# A minibinder against an acyltransferase from Arenimonas maotaiensis

## The covered surface

The binder covered a patch near the amino terminus of the target sequence, which comes from an Arenimonas maotaiensis acyltransferase. Short strands there offered backbone for pairing and hydrophobic side chains for burial, bordered by glycine-rich loops. All structures were predicted, and the binding outcomes were computed from them rather than measured.

Target sequence: MGKECSLNPYSIIHGSGGVVIGDYVRIGSHVIFVSANHVFDQVDVPIHFQGIESKGIIVEDDVWIGGGVTVLDGVRIGKGSVIAAGAVVNKDVLPYSIVGGVPAKVIRMRNE

Starting binder, 76 residues: QLIIDLEAVKKDKDSKDLHLSLSSKDSDIKLKATVYDDDGKKVATLKLDDGKTKASKTVKKFKNVDDFSIILEQLN

This is the structural model for those sequences.
């Protein structure tokens, strides 16, 4: 965890892709980082036999992640963004945006 | 600036080692990482405290490195 970060009880990492957390990050309770995905591109092969990809997760500086958020593999959460509680983040989050929902969508920009 | 790295190293067909590392540039960091296996058993604990900015551990004979959980806790 970077400089001046807060991590409420508790966060869980599941998967081998790793997690990078920047400075001034606030993480609410019960946040889950899922840093791996099953491959499922071939419809005629059972998913079990298609393997796992692990890209990792990056949380940039000055991010606030609300409680109960799930962050999926390969996601970059941009600087200064806010993730509303309970969201499922399946795509990169642009800097200074506020996102929420399942799947997470932009609610507004902080500079609006 | 906090990096949490994991690497699964196959030892044989039924066993793997899990290498976990934490690194931070912040000497004031106070963090605990606890690793649980797929049966819910605690198999490793790492701390960054008292000026320590790097820690690593290898958990040997890990049954299934894809079914682990790491719980992160900020220390006071």
């Amino acid at each position: 965890m970077g400089k001046e970060c807060s991590l409420n009880p508790y966060s869980i990492i599941h998967g081998s892709g790793g997690v990078v957390i920047g400075d001034y990050v606030r993480i609410g309770s019960h946040v889950i980082f899922v840093s791996a995905n099953h491959v499922f591109d071939q419809v005629d092969v059972p998913i079990h036999f298609q393997g796992i990809e692990s890209k990792g997760i990056i949380v940039e500086d000055d991010v606030w992640i609300g409680g109960g958020v799930t962050v999926l593999d390969g996601v970059r959460i941009g600087k200064g963004s806010v993730i509303a509680a309970g969201a499922v983040v399946n795509k990169d989050v642009l800097p200074y945006s506020i996102v929420g929902g399942v799947p997470a969508k932009v609610i507004r920009m902080r500079n609006e | 600036q906090l990096i949490i790295d994991l690497e699964a190293v196959k030892k044989d067909k039924d066993s793997k080692d899990l290498h976990l590392s934490l690194s931070s540039k912040d000497s004031d960091i106070k963090l605990k990482a606890t690793v649980y296996d797929d049966d819910g058993k605690k198999v490793a604990t790492l701390k960054l405290d008292d000026g320590k900015t790097k820690a690593s551990k290898t958990v040997k004979k890990f049954k299934n490195v894809d079914d682990f959980s790491i719980i992160l806790e900020q220390l006071n």

The binder's first and sixth strands formed most of the starting interface. In the first, L2 and I4 made backbone hydrogen bonds with target I21 and V19, respectively. In the sixth, I70 and L72 paired likewise with target I13 and S11, while Q74 hydrogen-bonded to the backbone of target C5 and L7. The loop preceding that strand reached target H14, G15 and I52.

In each round, a script made substitutions in the best design so far, called the parent. Residues belong to the binder unless assigned to the target.

## The paired strands and their flanks

Round 1 introduced Q1→R and S69→T, and the predicted affinity stayed where it was. Q1 had only grazed the target, whereas the arginine lay against target V20 and formed a backbone hydrogen bond to target D23. Threonine, like the serine before it, merely brushed target I12, I13 and H14. The added contacts brought no evident benefit, and the starting design remained the parent.

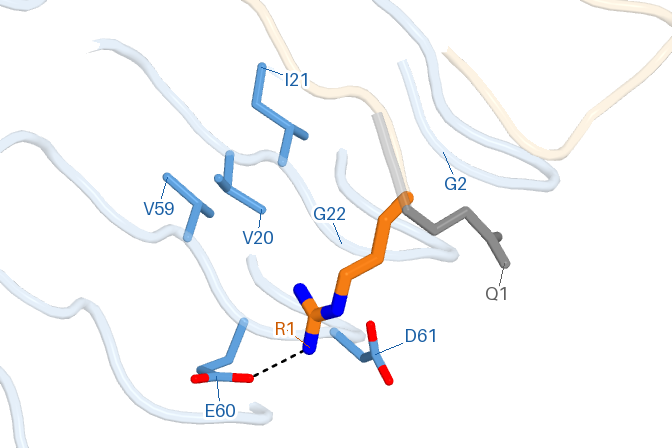
Q1→R near target V20, I21 and G22, with the old side chain in gray, the new one in orange and target residues in blue. In every panel, a dashed line is a polar contact in that particular model; the text counts only contacts that most of the models share.

Round 2 combined L2→F, L31→G and F68→S, and the result was poorer predicted binding. In the parent, L2 nestled against target M1 and I21, L31 in the third strand lightly touched target M1 and L7, and F68 covered target G15. The variant could not be placed reliably, so its contacts were unknown. Crowding at position 2 or a strand loosened by glycine could have been responsible.

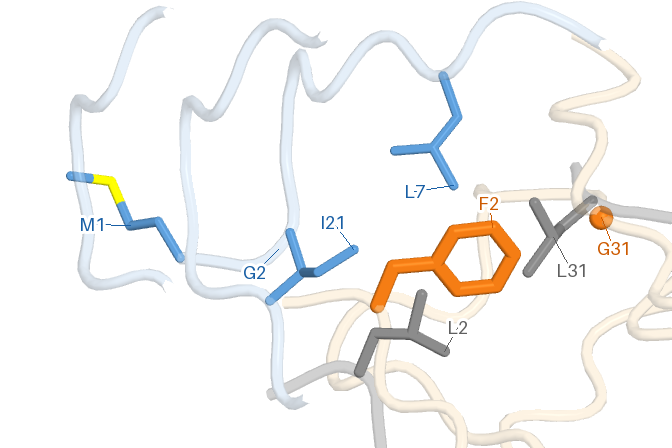
L2→F and L31→G beside target M1, L7 and I21.

In round 3, L6→P with F68→P retained the parent's modelled affinity. P68 formed a backbone hydrogen bond with target G15 and rested against target G15 and S16, while position 6 moved from target S16 to G17. The first strand changed register: L2 paired with target V20 instead of I21, Q1 paired with target M1, and I4 lost its bond with target V19. A better-seated loop may have offset the displaced strand. The parent was kept.

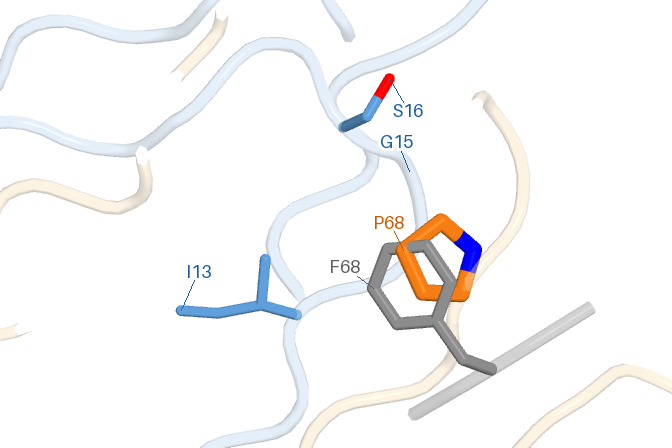
F68→P beside target I13, G15 and S16.

The outcome of round 4, comprising L2→Y, S69→T and I70→Y, was a predicted loss of binding. L2 and I70 had paired with the backbone of target I21 and I13, while S69 was peripheral. No dependable arrangement emerged for the variant. Bulky tyrosine rings may have kept the strands from approaching the target closely enough to pair.

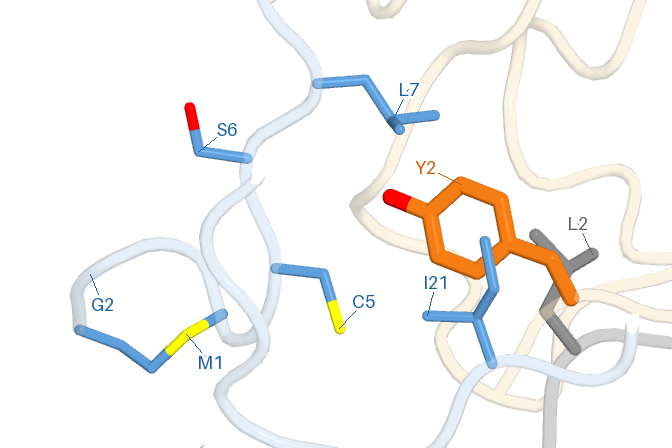
L2→Y among target M1, C5, L7 and I21.

In round 5, L2→F, F68→G and E73→L seemed to hurt predicted binding. These substitutions enlarged the side chain next to target M1 and I21, removed the ring over target G15, and took the charge from a neighbour of target Y10. Glycine may also have made the loop too mobile, but the bound position was too uncertain to support a specific explanation.

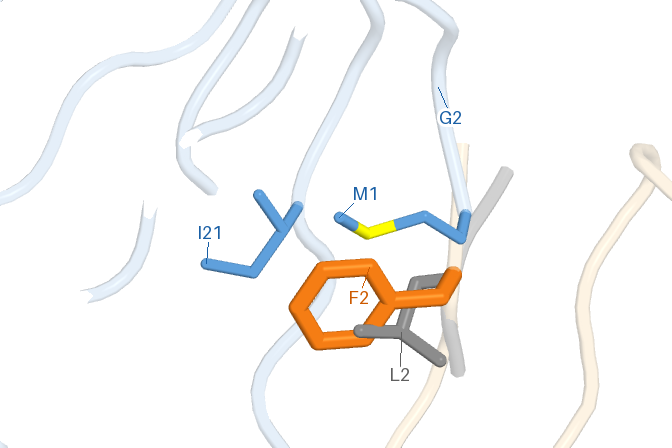
L2→F beside target M1, G2 and I21.

With L2→V and I4→Y in round 6, the computed affinity fell. Both lay in the first strand, where L2 had met target M1 and I21 and I4 had met target I13. The variant found no convincing fit. Valine has less reach than leucine and tyrosine needs more room than isoleucine, so either could have spoiled the hydrophobic packing.

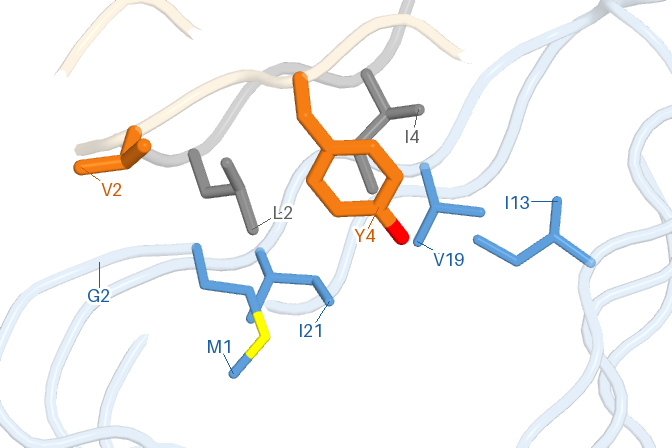
L2→V and I4→Y with target M1, I13, V19 and I21.

For L2→P, S24→A and S69→D in round 7, the verdict was poorer predicted binding. Proline lacks the amide hydrogen used in strand pairing, a plausible liability opposite target I21. Alanine removed the hydroxyl through which S24 had bonded to the backbone of target M1, and aspartate put a charge near target I12. These remained possible causes only, because the variant's placement was unresolved.

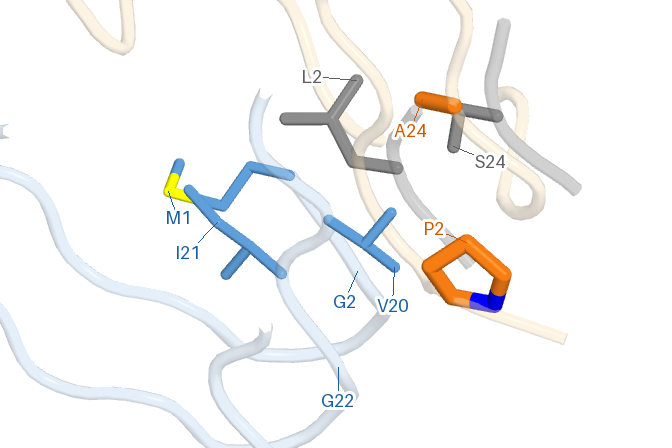
L2→P and S24→A, laid onto the parent's pose, near target M1, V20 and I21.

In round 8, I4→V, D66→E and L72→Y left the modelled affinity diminished relative to the parent. I4 and L72 had both leaned on target I13, while D66 lay against target I52. The new contacts could not be established. Shrinking one aliphatic side chain and making the other aromatic may have disturbed their shared fit around target I13.

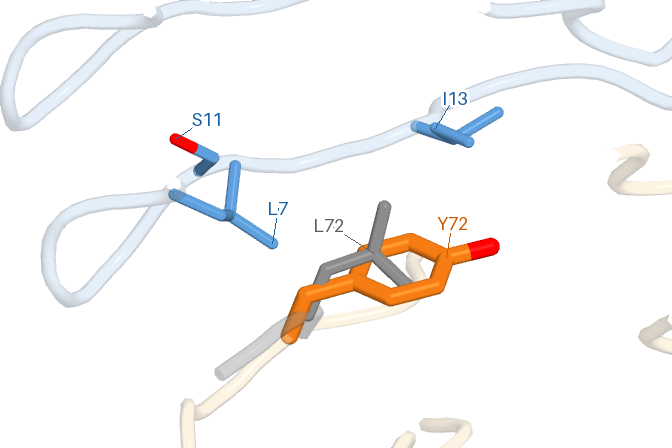
L72→Y beside target L7, S11 and I13.

## The loops and adjoining strands

The outcome of D66→E, F68→P and I71→V in round 9 was a predicted gain in binding. E66 stayed against target I52, and V71 against target Y10. P68 preserved the backbone hydrogen bond to target H14, added one with target G15, and extended its contact to target S16.

Proline restricts the backbone and may have held the loop in a shape suited to these small target residues. That reading agreed with round 3, where similar loop contacts accompanied a shifted first strand, although the proline was never tested alone. The design with all three substitutions became the parent.

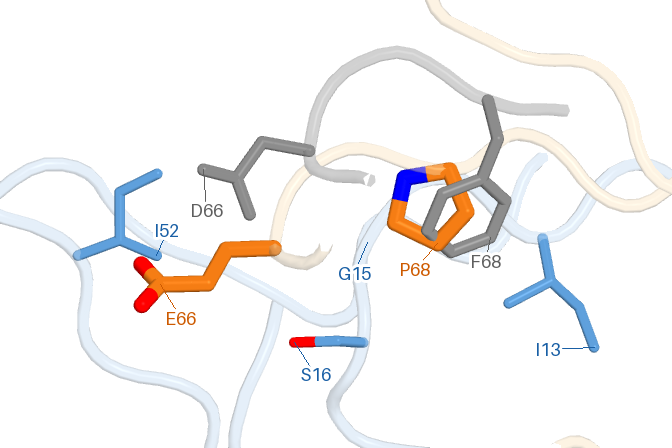
F68→P and D66→E with target G15, S16 and I52.

In round 10, L2→F, D26→W and S69→R appeared to weaken computed binding. F2 kept the leucine's contacts with target M1 and I21. W26 reached beyond target K3 to G2 and D23, hydrogen-bonding to the latter. However, R69 only lay against target H14, to which the parent's serine had hydrogen-bonded, and L72 lost contact with target I13. These losses may have outweighed the broader footprint of tryptophan.

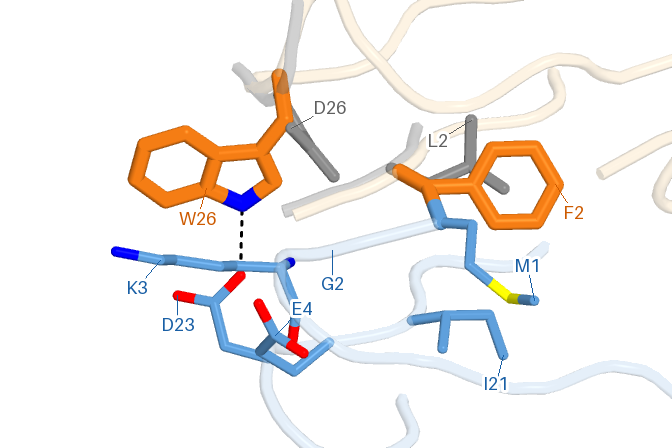
L2→F and D26→W near target M1, K3, I21 and D23.

With I3→V and D67→E in round 11, the predicted affinity rose. Valine maintained the contact with target V20. Position 67 exchanged a hydrogen bond to target H14 for contact with target I52, presumably through the longer reach of glutamate. Nearby, E66 gained a backbone hydrogen bond with target S16, although L72 no longer rested against target S11. A more closely settled loop was one possible explanation, and both substitutions were carried forward.

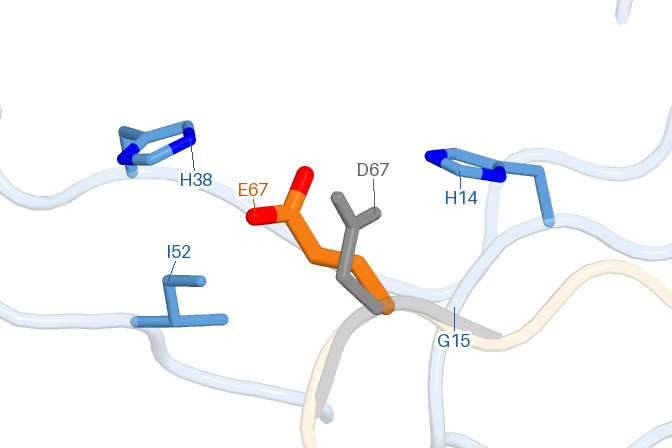
D67→E among target H14, G15, H38 and I52.

Round 12 brought L6→P, K54→T and V65→P, and the result was far poorer predicted binding. Locally little changed: position 6 still met target S16, position 65 still skimmed it, and position 54 had no persistent partner. Elsewhere, L2 lost its backbone bond with target I21, V3 and I4 parted from target V20 and I13, and D26 approached the like-charged target E4. The first strand had also been disturbed in round 3, which cast suspicion on the shared L6→P without isolating it.

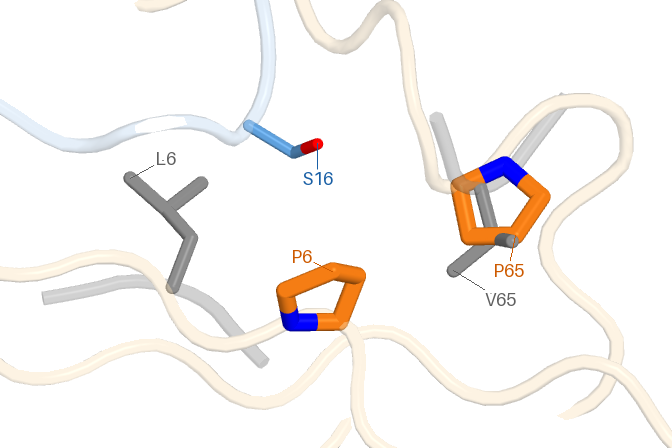
L6→P and V65→P near target S16, with the parent laid onto the new pose.

## The amino terminus and the surrounding contacts

In round 13, Q1→F and P68→Q left the expected affinity greatly diminished. The parent's Q1 touched target V20 and bonded through its backbone to target D23, while P68 fitted along target H14 to S16. The variant had no trustworthy placement. Glutamine may have released the loop's constraint, or an aromatic ring may have been ill suited to the chain end.

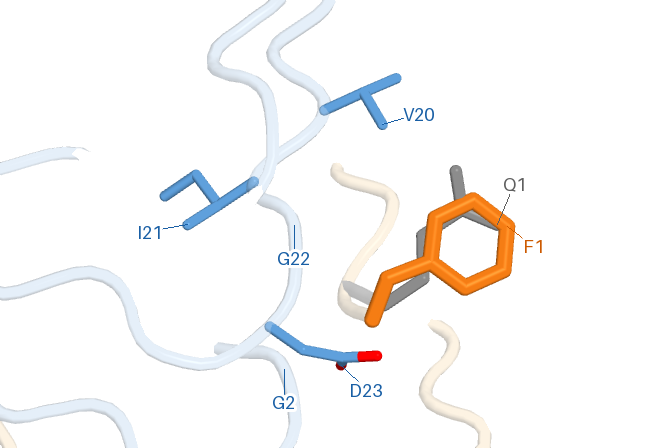
Q1→F near target G2, V20, I21 and D23.

The outcome of L2→Y and L72→F in round 14 was a large loss of predicted binding. Each leucine had combined backbone pairing with hydrophobic contact, L2 against target M1 and I21 and L72 against target L7 and I13. The new geometry remained uncertain, but rigid rings plausibly fitted these sites less well than the smaller leucines.

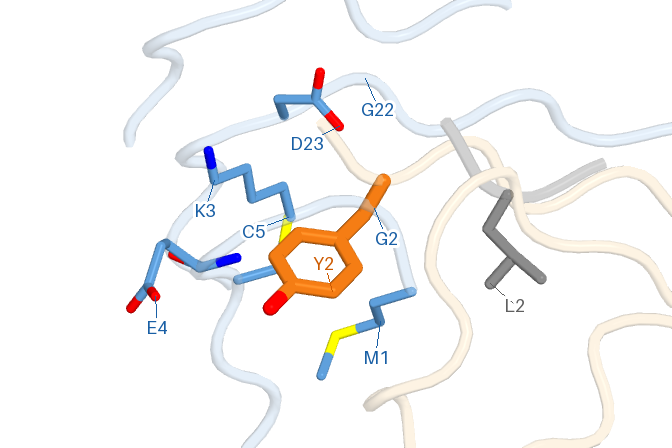
L2→Y, superposed on the parent's pose, near target M1, G2, K3 and D23.

In round 15, I29→R with E66→A seemed to hurt modelled binding. A66 retained the backbone bonds with target S16 and the contact with target I52, so these did not require glutamate. R29, however, abandoned target M1 and only brushed target K3 and C5. D26, L72 and Q74 also lost contact with target K3, I13 and M1, respectively. The pattern pointed tentatively to reduced hydrophobic cover around target M1.

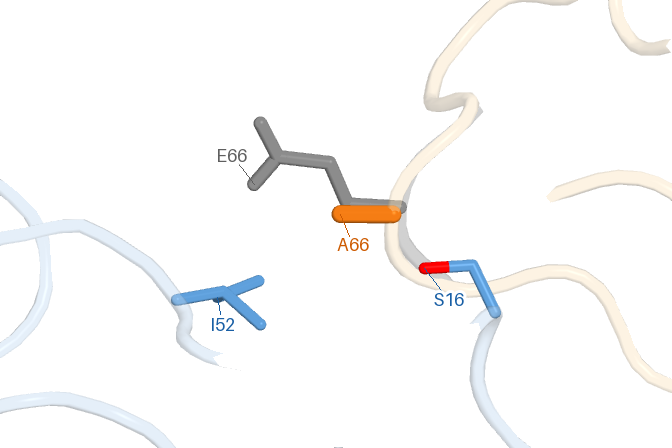
E66→A beside target S16 and I52.

With Q1→F, E66→S and L72→K in round 16, the predicted affinity fell sharply. Q1 had lain against target V20, E66 against target I52, and L72 against target L7 and I13. No reliable complex was obtained. Burying a lysine charge among aliphatic side chains would be costly, although Q1→F had also featured in round 13 and could have contributed.

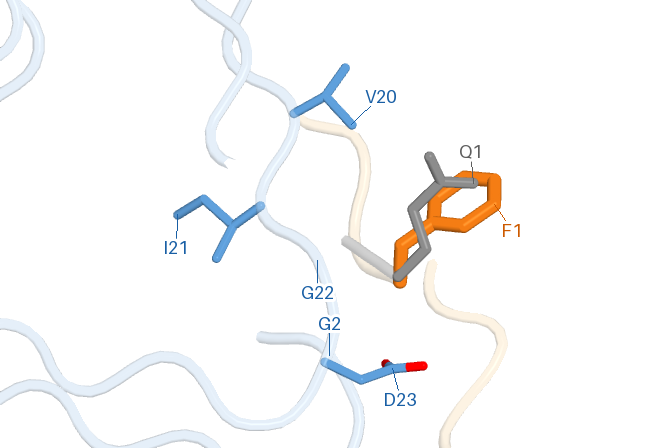
Q1→F, laid onto the parent's pose, beside target V20, G22 and D23.

For L2→K and E67→S in round 17, the verdict was much poorer computed binding. Lysine brought a charge to the position facing target M1 and I21, and serine shortened the side chain that had reached target I52. Either might have weakened nonpolar contact, but the variant's position on the target was too doubtful to tell.

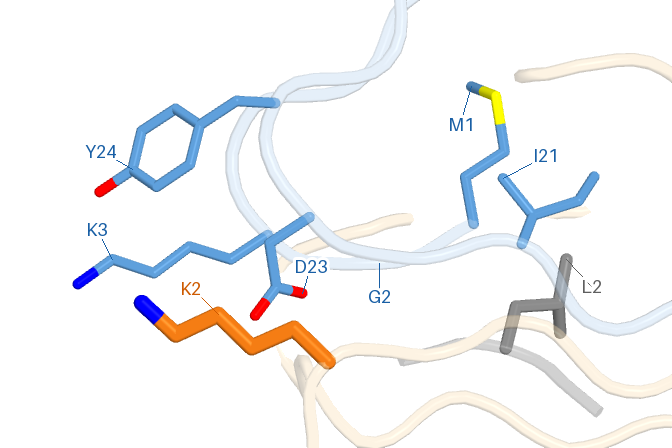
L2→K, superposed on the parent's pose, near target M1, K3, I21 and D23.

## The sixth strand and its approach

In round 18, L20→I, E67→K and S69→T improved the predicted affinity over the parent. Position 20, in the second strand, made no lasting target contact before or after. K67 lay against target I52 as glutamate had, suggesting that this contact used the methylene groups common to both. T69 preserved the hydrogen bond to target H14, while E66 lost its backbone bonds with target S16.

The contacts did not explain the gain. The strand-favoring branched side chains of isoleucine and threonine may have helped, as may the charge reversal, though S69→T had shown no benefit alongside Q1→R in round 1. All three substitutions were carried forward.

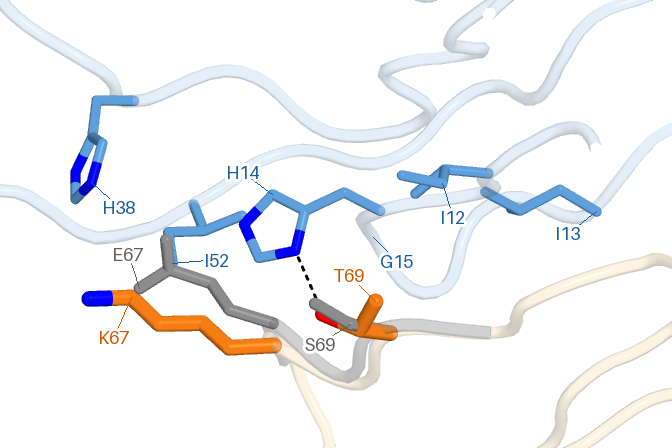
E67→K and S69→T with target I12, H14, H38 and I52.

The outcome of I4→V, E66→D and Q74→V in round 19 was a large predicted loss of binding. V4 and D66 kept their predecessors' contacts. V74 still touched target L7, but it lost target M1 and had no side-chain amide to bond with the backbone of target C5 and L7. P68 also lost its bond to target H14, and L72 its contact with target L7. Removal of the glutamine was the likeliest cause, although it was not tested separately.

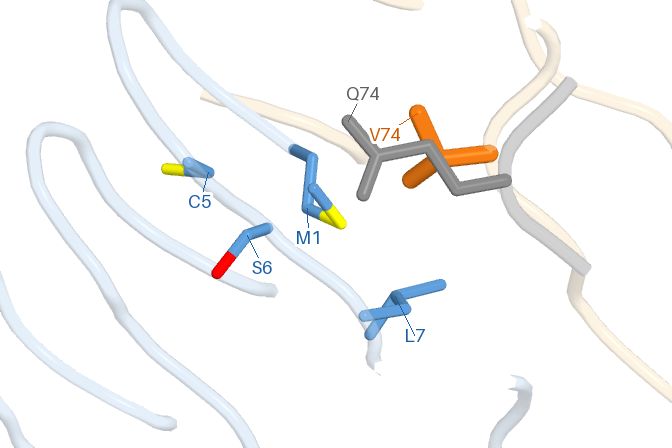
Q74→V beside target M1, C5, S6 and L7.

## The interface as a whole

The best design came from round 18 and was predicted to bind far better than the start, with a confidently modelled interface. It differed from the starting binder by I3→V, L20→I, D66→E, D67→K, F68→P, S69→T and I71→V.

Final binder: QLVIDLEAVKKDKDSKDLHISLSSKDSDIKLKATVYDDDGKKVATLKLDDGKTKASKTVKKFKNVEKPTIVLEQLN

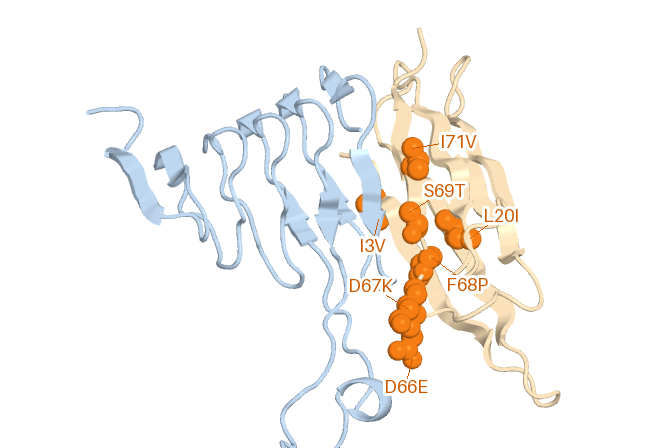
The final complex, with the target in pale blue, the binder in pale orange and side chains that differ from the start as orange spheres.

The predictions favored a binder that paired its strands with the target's backbone and supported that pairing with aliphatic side chains. Leucine at position 2 suited target M1 and I21, I4 and L72 shared target I13, and I70 paired with its backbone. Valine sufficed at positions 3 and 71, against target V20 and Y10. At the target's amino terminus, the favored arrangement placed hydrophobic I29 against target M1, with polar S24 and Q74 hydrogen-bonding to the target backbone. Across the site, it included proline at position 68 against target G15 and S16, a small hydroxyl-bearing residue at 69 for target H14, and long side chains at 66 and 67 beside target I52.

The predictions disfavored every design that replaced L2, I4, I70 or L72, as well as those that made position 29 charged or removed the amide at 74. Proline at position 6 coincided with disturbed pairing whenever it appeared. Because substitutions always came in groups, these preferences were inferences, but together they favored preserving the aliphatic strand core and refining the loop that leads into the sixth strand.